# Changing a minibinder against a DUF559 protein

The target is a DUF559 domain-containing protein from Gloeocapsopsis, and the sequence used may be just one of its domains.

Target sequence: MPALSDTYSTNIQHILSDALTSAGIEHIQNHCLDGYHFNFAFPGHKLIVEVDSNKYSGNLYKKAEQKADDQQRDARLNQLGYQVIRYSNQAVKNSTKGVVLSIQRHLLACQAQKTK

The binder is a helical minibinder of 93 residues.

Starting sequence: SQMIQDMAYELKGHIYTMHDNVDGDDDASKEDKRLAKKALDAVKKLVAGKATAQYLEPILKKLAKSSYKMVRNSAKKLLAANQAIIAAEEAAN

The predicted pose of the binder on its target:
Amino acid sequence: MPALSDTYSTNIQHILSDALTSAGIEHIQNHCLDGYHFNFAFPGHKLIVEVDSNKYSGNLYKKAEQKADDQQRDARLNQLGYQVIRYSNQAVKNSTKGVVLSIQRHLLACQAQKTK
Amino acid sequence: SQMIQDMAYELKGHIYTMHDNVDGDDDASKEDKRLAKKALDAVKKLVAGKATAQYLEPILKKLAKSSYKMVRNSAKKLLAANQAIIAAEEAAN
Repeated sequence: MPALSDTYSTNIQHILSDALTSAGIEHIQNHCLDGYHFNFAFPGHKLIVEVDSNKYSGNLYKKAEQKADDQQRDARLNQLGYQVIRYSNQAVKNSTKGVVLSIQRHLLACQAQKTK
Repeated sequence: SQMIQDMAYELKGHIYTMHDNVDGDDDASKEDKRLAKKALDAVKKLVAGKATAQYLEPILKKLAKSSYKMVRNSAKKLLAANQAIIAAEEAAN
């Protein structure tokens, strides 16, 4: 089932994609893995990055439903050897450099495990 | 040092995410929300060079004792990252 993005989420994902490109980090948006769609995947690395909108007041039910879905997806990916990292929309928007540095560190850690 | 600055920027991204999750979580206490905001403000000062990682540590220690498991577990990871910055700052001096 394809991921559905609203205009705000699309803009935030574009911010991160542009920053990753500027840092020379190859990535895939809207990656389908094991029947799930993920915001960002990284070729040759078992790393998934998700950028999630935070719930606003009055929407407890929708937030609880999203949390349960995320836990099921994460557990499945962990069984496949993937690490899943989540950032809020505000973290991507207001701390873009920190998000990119975190992703870069995780990618380097994956490479260090593969070297002899 | 650039390594310390990079660690601080990385920590800021994770604290921003913890703050947003806590702020939007009706199960989080008023105290957790207050401390998460305080942690965000403190890490912004750390990145700006207006505070040290030592300043941020007690805020994260309080969050790491939260009765709410989601906050407690997130804060323990952030505390460990902050303590790594403290150690790096001490080694650079």

The site runs from a target strand carrying R86 and Y87, through S88, to a mostly helical stretch from Q90 to R105. The binder lays its first helix along this surface. All structures and outcomes here come from computation, not from experiment. Each trial is compared with the baseline, the best design so far.

## Position 10 and the target's R105

Can you tell me whether E to F at position 10, together with N to Q at position 21, damages the interface?

Prediction: yes, binding likely suffers greatly. In the baseline, the binder's E10 rests against the target's S102 and forms a salt bridge with R105, while N21 only grazes the target's N54. The variant has no reliable placement on the target. Phenylalanine cannot form that salt bridge, a plausible cause, but the two changes are not separated.

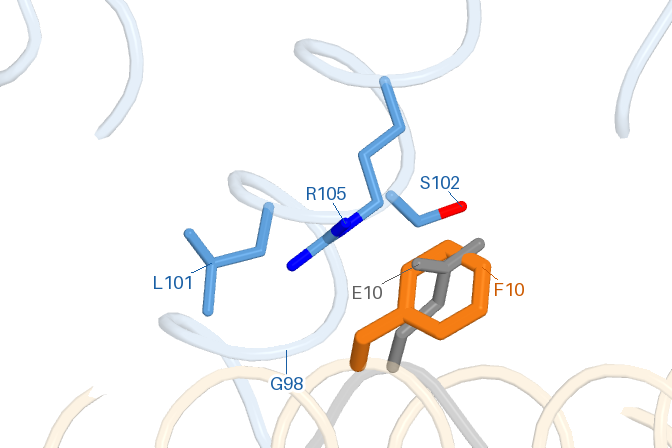
E to F at position 10 near the target's S102 and R105, with the old side chain gray, the new one orange and target residues blue. Each close-up shows one of several predicted models, with close polar atoms joined by dashes; the text goes by what most predictions agree on, which may be fewer bonds.

Does E to R at position 10, alone, weaken or strengthen the grip?

Prediction: it weakens it sharply. Again the binder finds no dependable position. Arginine would put a positive charge beside the target's R105, presumably turning attraction into repulsion.

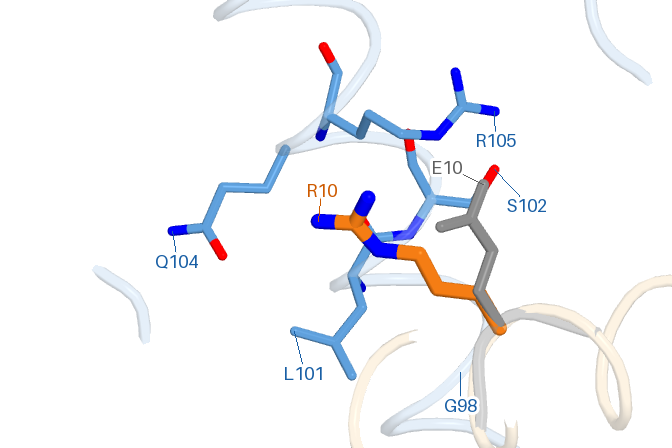
E to R at position 10, laid onto the baseline's pose, near the target's L101, S102 and R105.

## The rim and the ends of the contact patch

How would you rate M to S at position 70, in the fourth helix?

Prediction: neutral, most likely. The binder's M70 has no consistent contact with the target, and serine only brushes the target's K67. There seems little to gain or lose here, and the baseline stays.

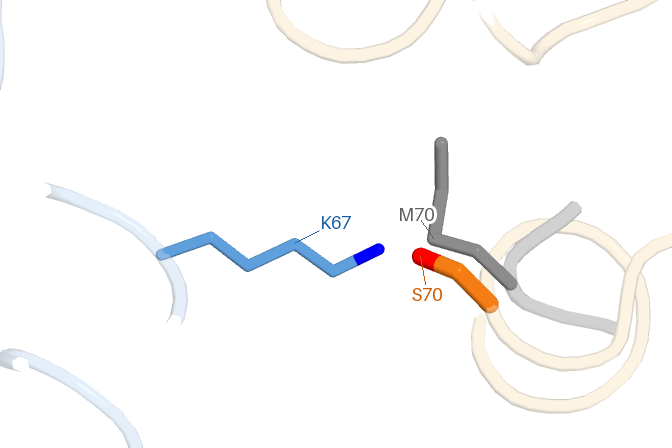
M to S at position 70, with the target's K67.

Does D to Y at position 20 harm the interface?

Prediction: yes, binding likely suffers. The binder's D20, toward the end of the first helix, nestles against the target's S88 and Q90. With tyrosine, the binder's placement becomes uncertain. A large ring may fit poorly where a short acidic side chain meets polar neighbours.

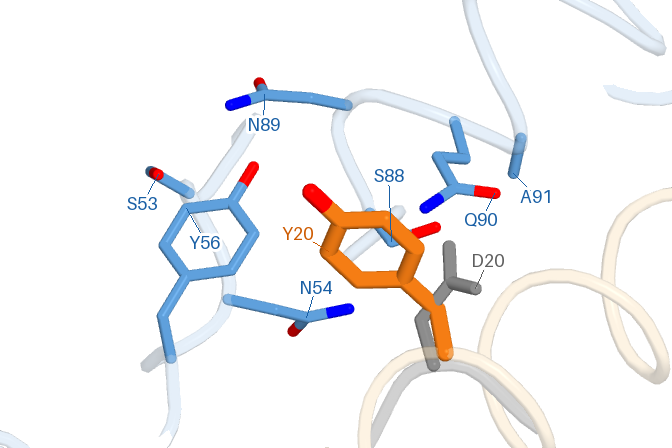
D to Y at position 20, laid onto the baseline's pose, near the target's S88, N89 and Q90.

Is the grip weaker or stronger with D to W at position 6 and D to R at position 26?

Prediction: much weaker. The binder's D6, early in the first helix, lies against the target's L101, and D26, in a loop, skims the target's G58. The variant yields no trustworthy arrangement. Losing two negative charges near a lysine-rich surface could matter, as could the added bulk, but neither change can be singled out.

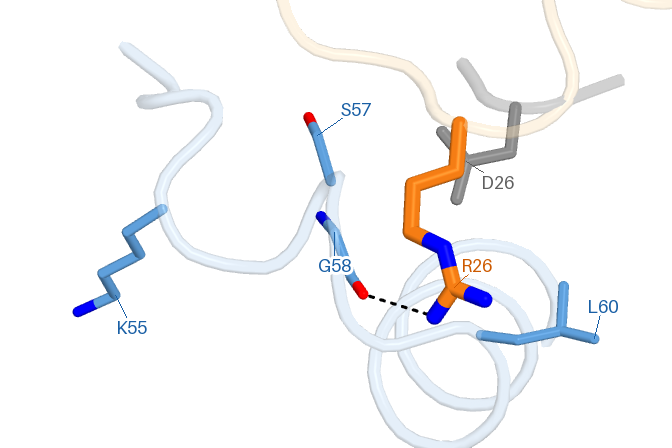
D to R at position 26, near the target's K55, S57, G58 and L60.

## Along the target's S95 to R105

What is your rating of E to Y at position 10?

Prediction: very harmful, most likely. Tyrosine can hydrogen-bond but has no negative charge to offer the target's R105, and the binder again fails to settle. All three variants lacking E10 fare badly, which suggests that its salt bridge anchors the helix. The starting design remains the baseline.

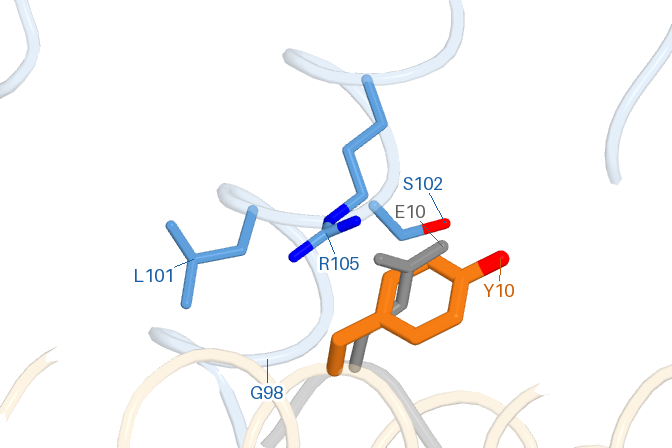
E to Y at position 10, near the target's L101, S102 and R105.

Would K to M at position 12 damage the interface?

Prediction: no, it likely benefits binding, and this becomes the baseline. The binder's K12 leans on the target's S95, whereas methionine only lightly meets N94 and S95. The binder also shifts. Its backbone hydrogen bond to S95 passes from G13 to Y9, and its D23 gains contact with the target's K63 and a salt bridge with K67. The benefit may come from this repositioning, or from shedding a positive charge, since methionine itself touches so little.

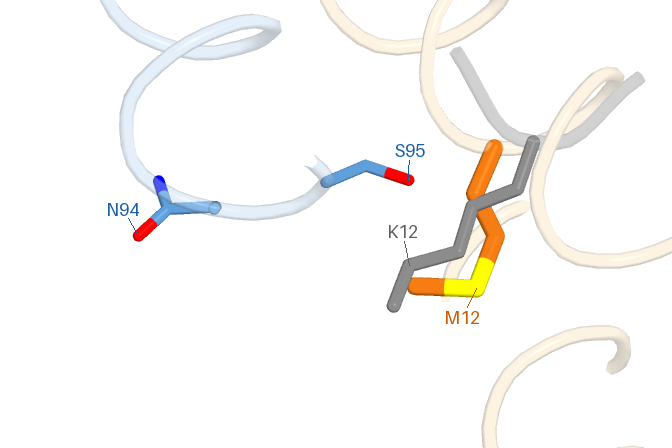
K to M at position 12, beside the target's N94 and S95.

Do Y to E at position 9 and D to W at position 23 loosen or tighten the grip?

Prediction: they tighten it, and both enter the baseline. The binder's E9 lies against the target's K97, as tyrosine did, but gives up the backbone hydrogen bond to S95. W23 has no lasting target contact, so the aspartate's contacts with the target's L60, K63 and K67 disappear.

The binder moves again: M12 settles on S95, G13 regains its hydrogen bond there, and the binder's K77 is no longer close to the like-charged R105. An acid beside K97 makes chemical sense, but the gain belongs to the two changes together.

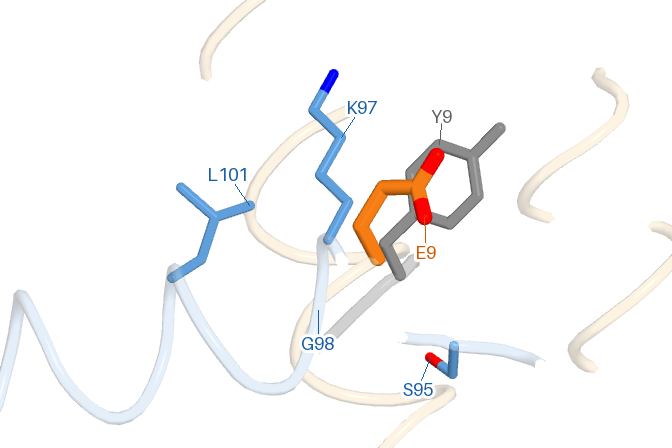
Y to E at position 9, near the target's S95, K97 and L101.

How does E to K at position 9 rate?

Prediction: strongly harmful, most likely. Lysine still lies against the target's K97 and even restores this position's backbone hydrogen bond to S95. However, the binder's E10 no longer presses against R105. The likely problem is a positive side chain beside another positive side chain.

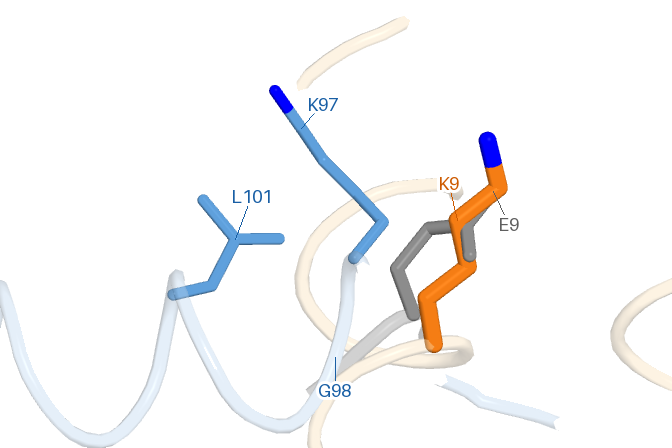
E to K at position 9, near the target's K97, G98 and L101.

Does E to R at position 9 hurt the interface?

Prediction: yes, binding likely suffers badly. Arginine also gains the backbone hydrogen bond to the target's S95, but brings its charge close to that of K97. Both basic replacements thus point to repulsion that a hydrogen bond cannot offset. E9 stays.

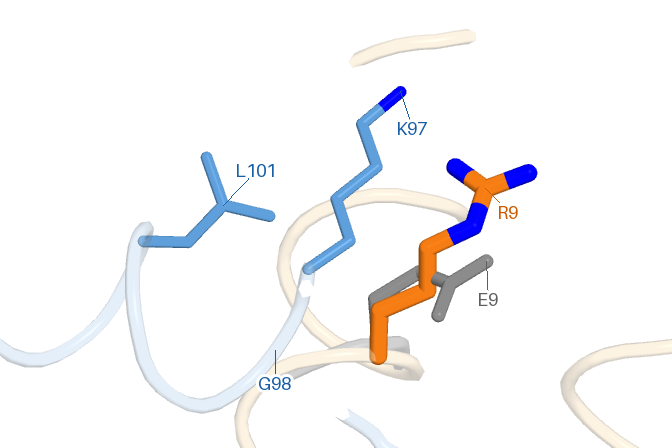
E to R at position 9, near the target's K97, G98 and L101.

Does M to E at position 12 strengthen or weaken the grip?

Prediction: it weakens it. Glutamate keeps the contact with the target's S95 and adds a hydrogen bond. Yet the binder's G13 loses its backbone hydrogen bond to that serine, and Y16 loses touch with it, so one new bond appears to cost its neighbours more. Methionine has now outperformed both a positive and a negative residue, suggesting that this spot suits an uncharged one.

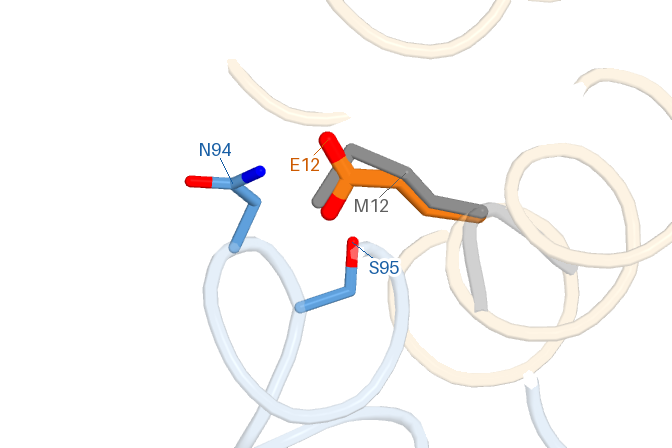
M to E at position 12, beside the target's N94 and S95.

How would you judge G to A at position 13?

Prediction: beneficial, most likely, and alanine joins the baseline. The binder keeps its backbone hydrogen bond to the target's S95, and the new methyl group tucks against G98 and V99. It probably fills a small space that glycine leaves empty. Alanine also favors helices more than glycine does, which may steady this segment.

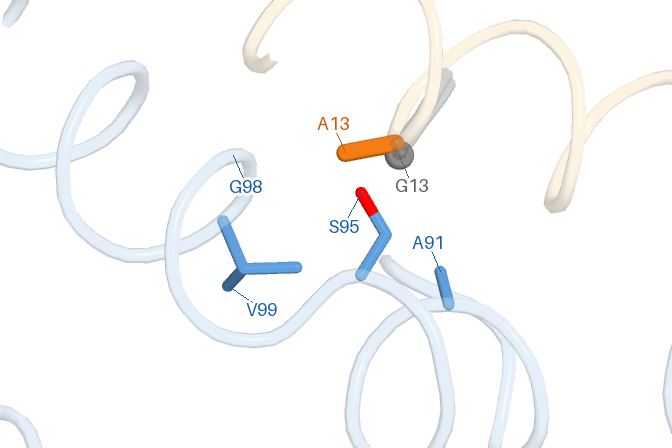
G to A at position 13, near the target's S95, G98 and V99.

## The target's strand and the turn beyond it

Is T to R at position 17 damaging to the interface?

Prediction: yes, binding likely suffers. The binder's T17 fits against the target's Y87 and S88 and hydrogen-bonds to the S88 backbone. Arginine keeps Y87 but trades S88 for a salt bridge with the target's D52 and contact with R86, including a hydrogen bond to its backbone. It also approaches the positive charge of R86. That repulsion and the loss of threonine's close fit may outweigh the new bonds.

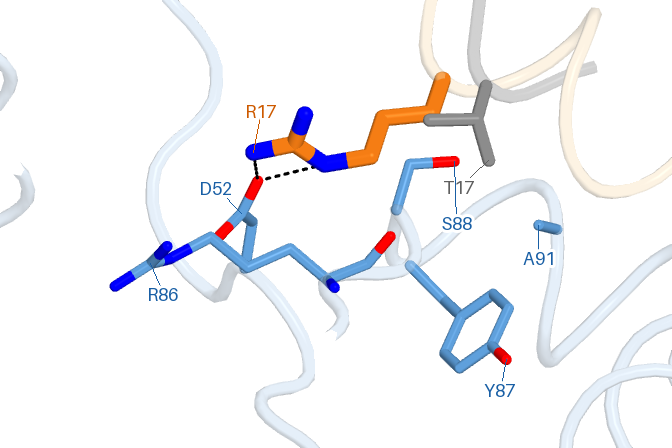
T to R at position 17, near the target's D52, R86, Y87 and S88.

Will Y to S at position 16 give a looser or a firmer grip?

Prediction: a looser one. The binder's Y16 spreads across the target's Q90, A91, N94 and S95, while serine reaches only A91. Elsewhere, the binder's A13 loses its hydrogen bond to S95, and E10 gains contact with L101 but stops pressing on R105. A new salt bridge from the binder's D25 to the target's K67 evidently does not compensate. The ring probably helps seat the whole helix.

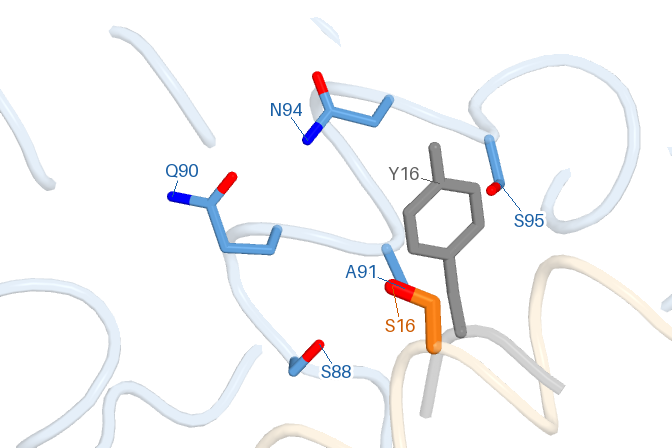
Y to S at position 16, near the target's Q90, A91, N94 and S95.

And how would you rate Y to F at position 16?

Prediction: neutral, most likely. Phenylalanine covers the same target residues as tyrosine. Taken with the serine result, this suggests that the ring does the work and the hydroxyl is dispensable. The baseline keeps Y16.

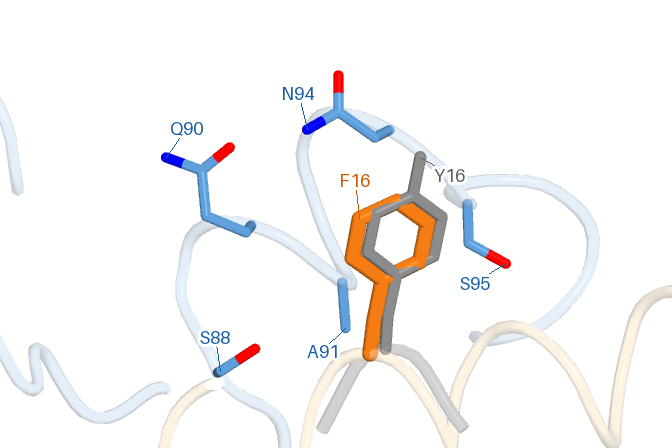
Y to F at position 16, near the target's Q90, A91, N94 and S95.

## The start of the first helix

Does D to Y at position 6 damage the interface?

Prediction: no, binding likely holds. Tyrosine keeps the contact with the target's L101 and also reaches K97, without a clear gain, so D6 stays. This position can evidently accept a ring and lose its charge, though that does not settle which change hurt the earlier W6 and R26 variant.

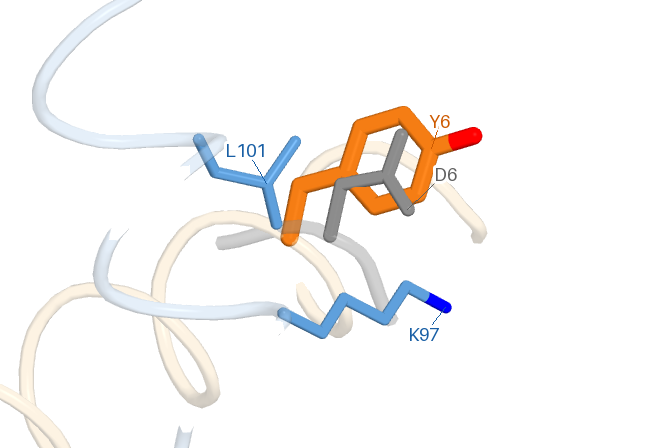
D to Y at position 6, beside the target's K97 and L101.

## The whole interface

The best design carries Y to E at position 9, K to M at position 12, G to A at position 13 and D to W at position 23. It is predicted to bind far better than the starting design, with a confidently modelled interface.

Final sequence: SQMIQDMAEELMAHIYTMHDNVWGDDDASKEDKRLAKKALDAVKKLVAGKATAQYLEPILKKLAKSSYKMVRNSAKKLLAANQAIIAAEEAAN

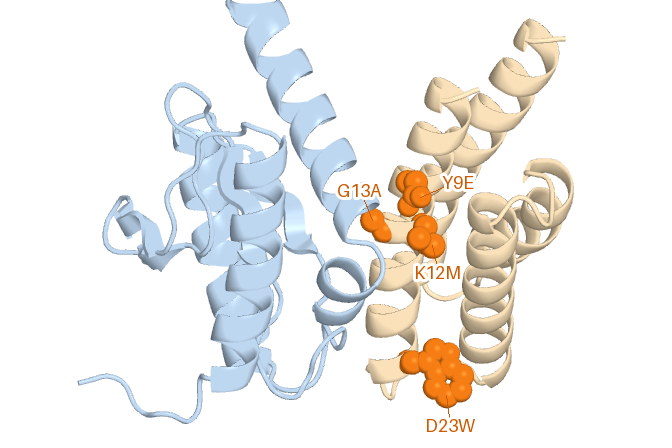
The final complex, with the target pale blue, the binder pale orange and side chains that differ from the start as orange spheres.

So what does this target want? The predictions favor a helix with acidic side chains toward the target's positive charges: E10 paired with R105, and E9 beside K97. Near the target's S95, they favor uncharged methionine at binder position 12 and alanine at 13, fitted against G98 and V99. Position 16 calls for an aromatic ring over the target's Q90, A91, N94 and S95. The short polar T17 and D20 hydrogen-bond to the target's S88, while the binder's H14, never varied, does so to S102.

The predictions argue against positive charge at binder positions 9, 10 and 17, rings at 10 and 20, charged residues at 12, and shrinking 16 to serine. Positions 6 and 70 look more forgiving, and W23 has no demonstrated benefit of its own.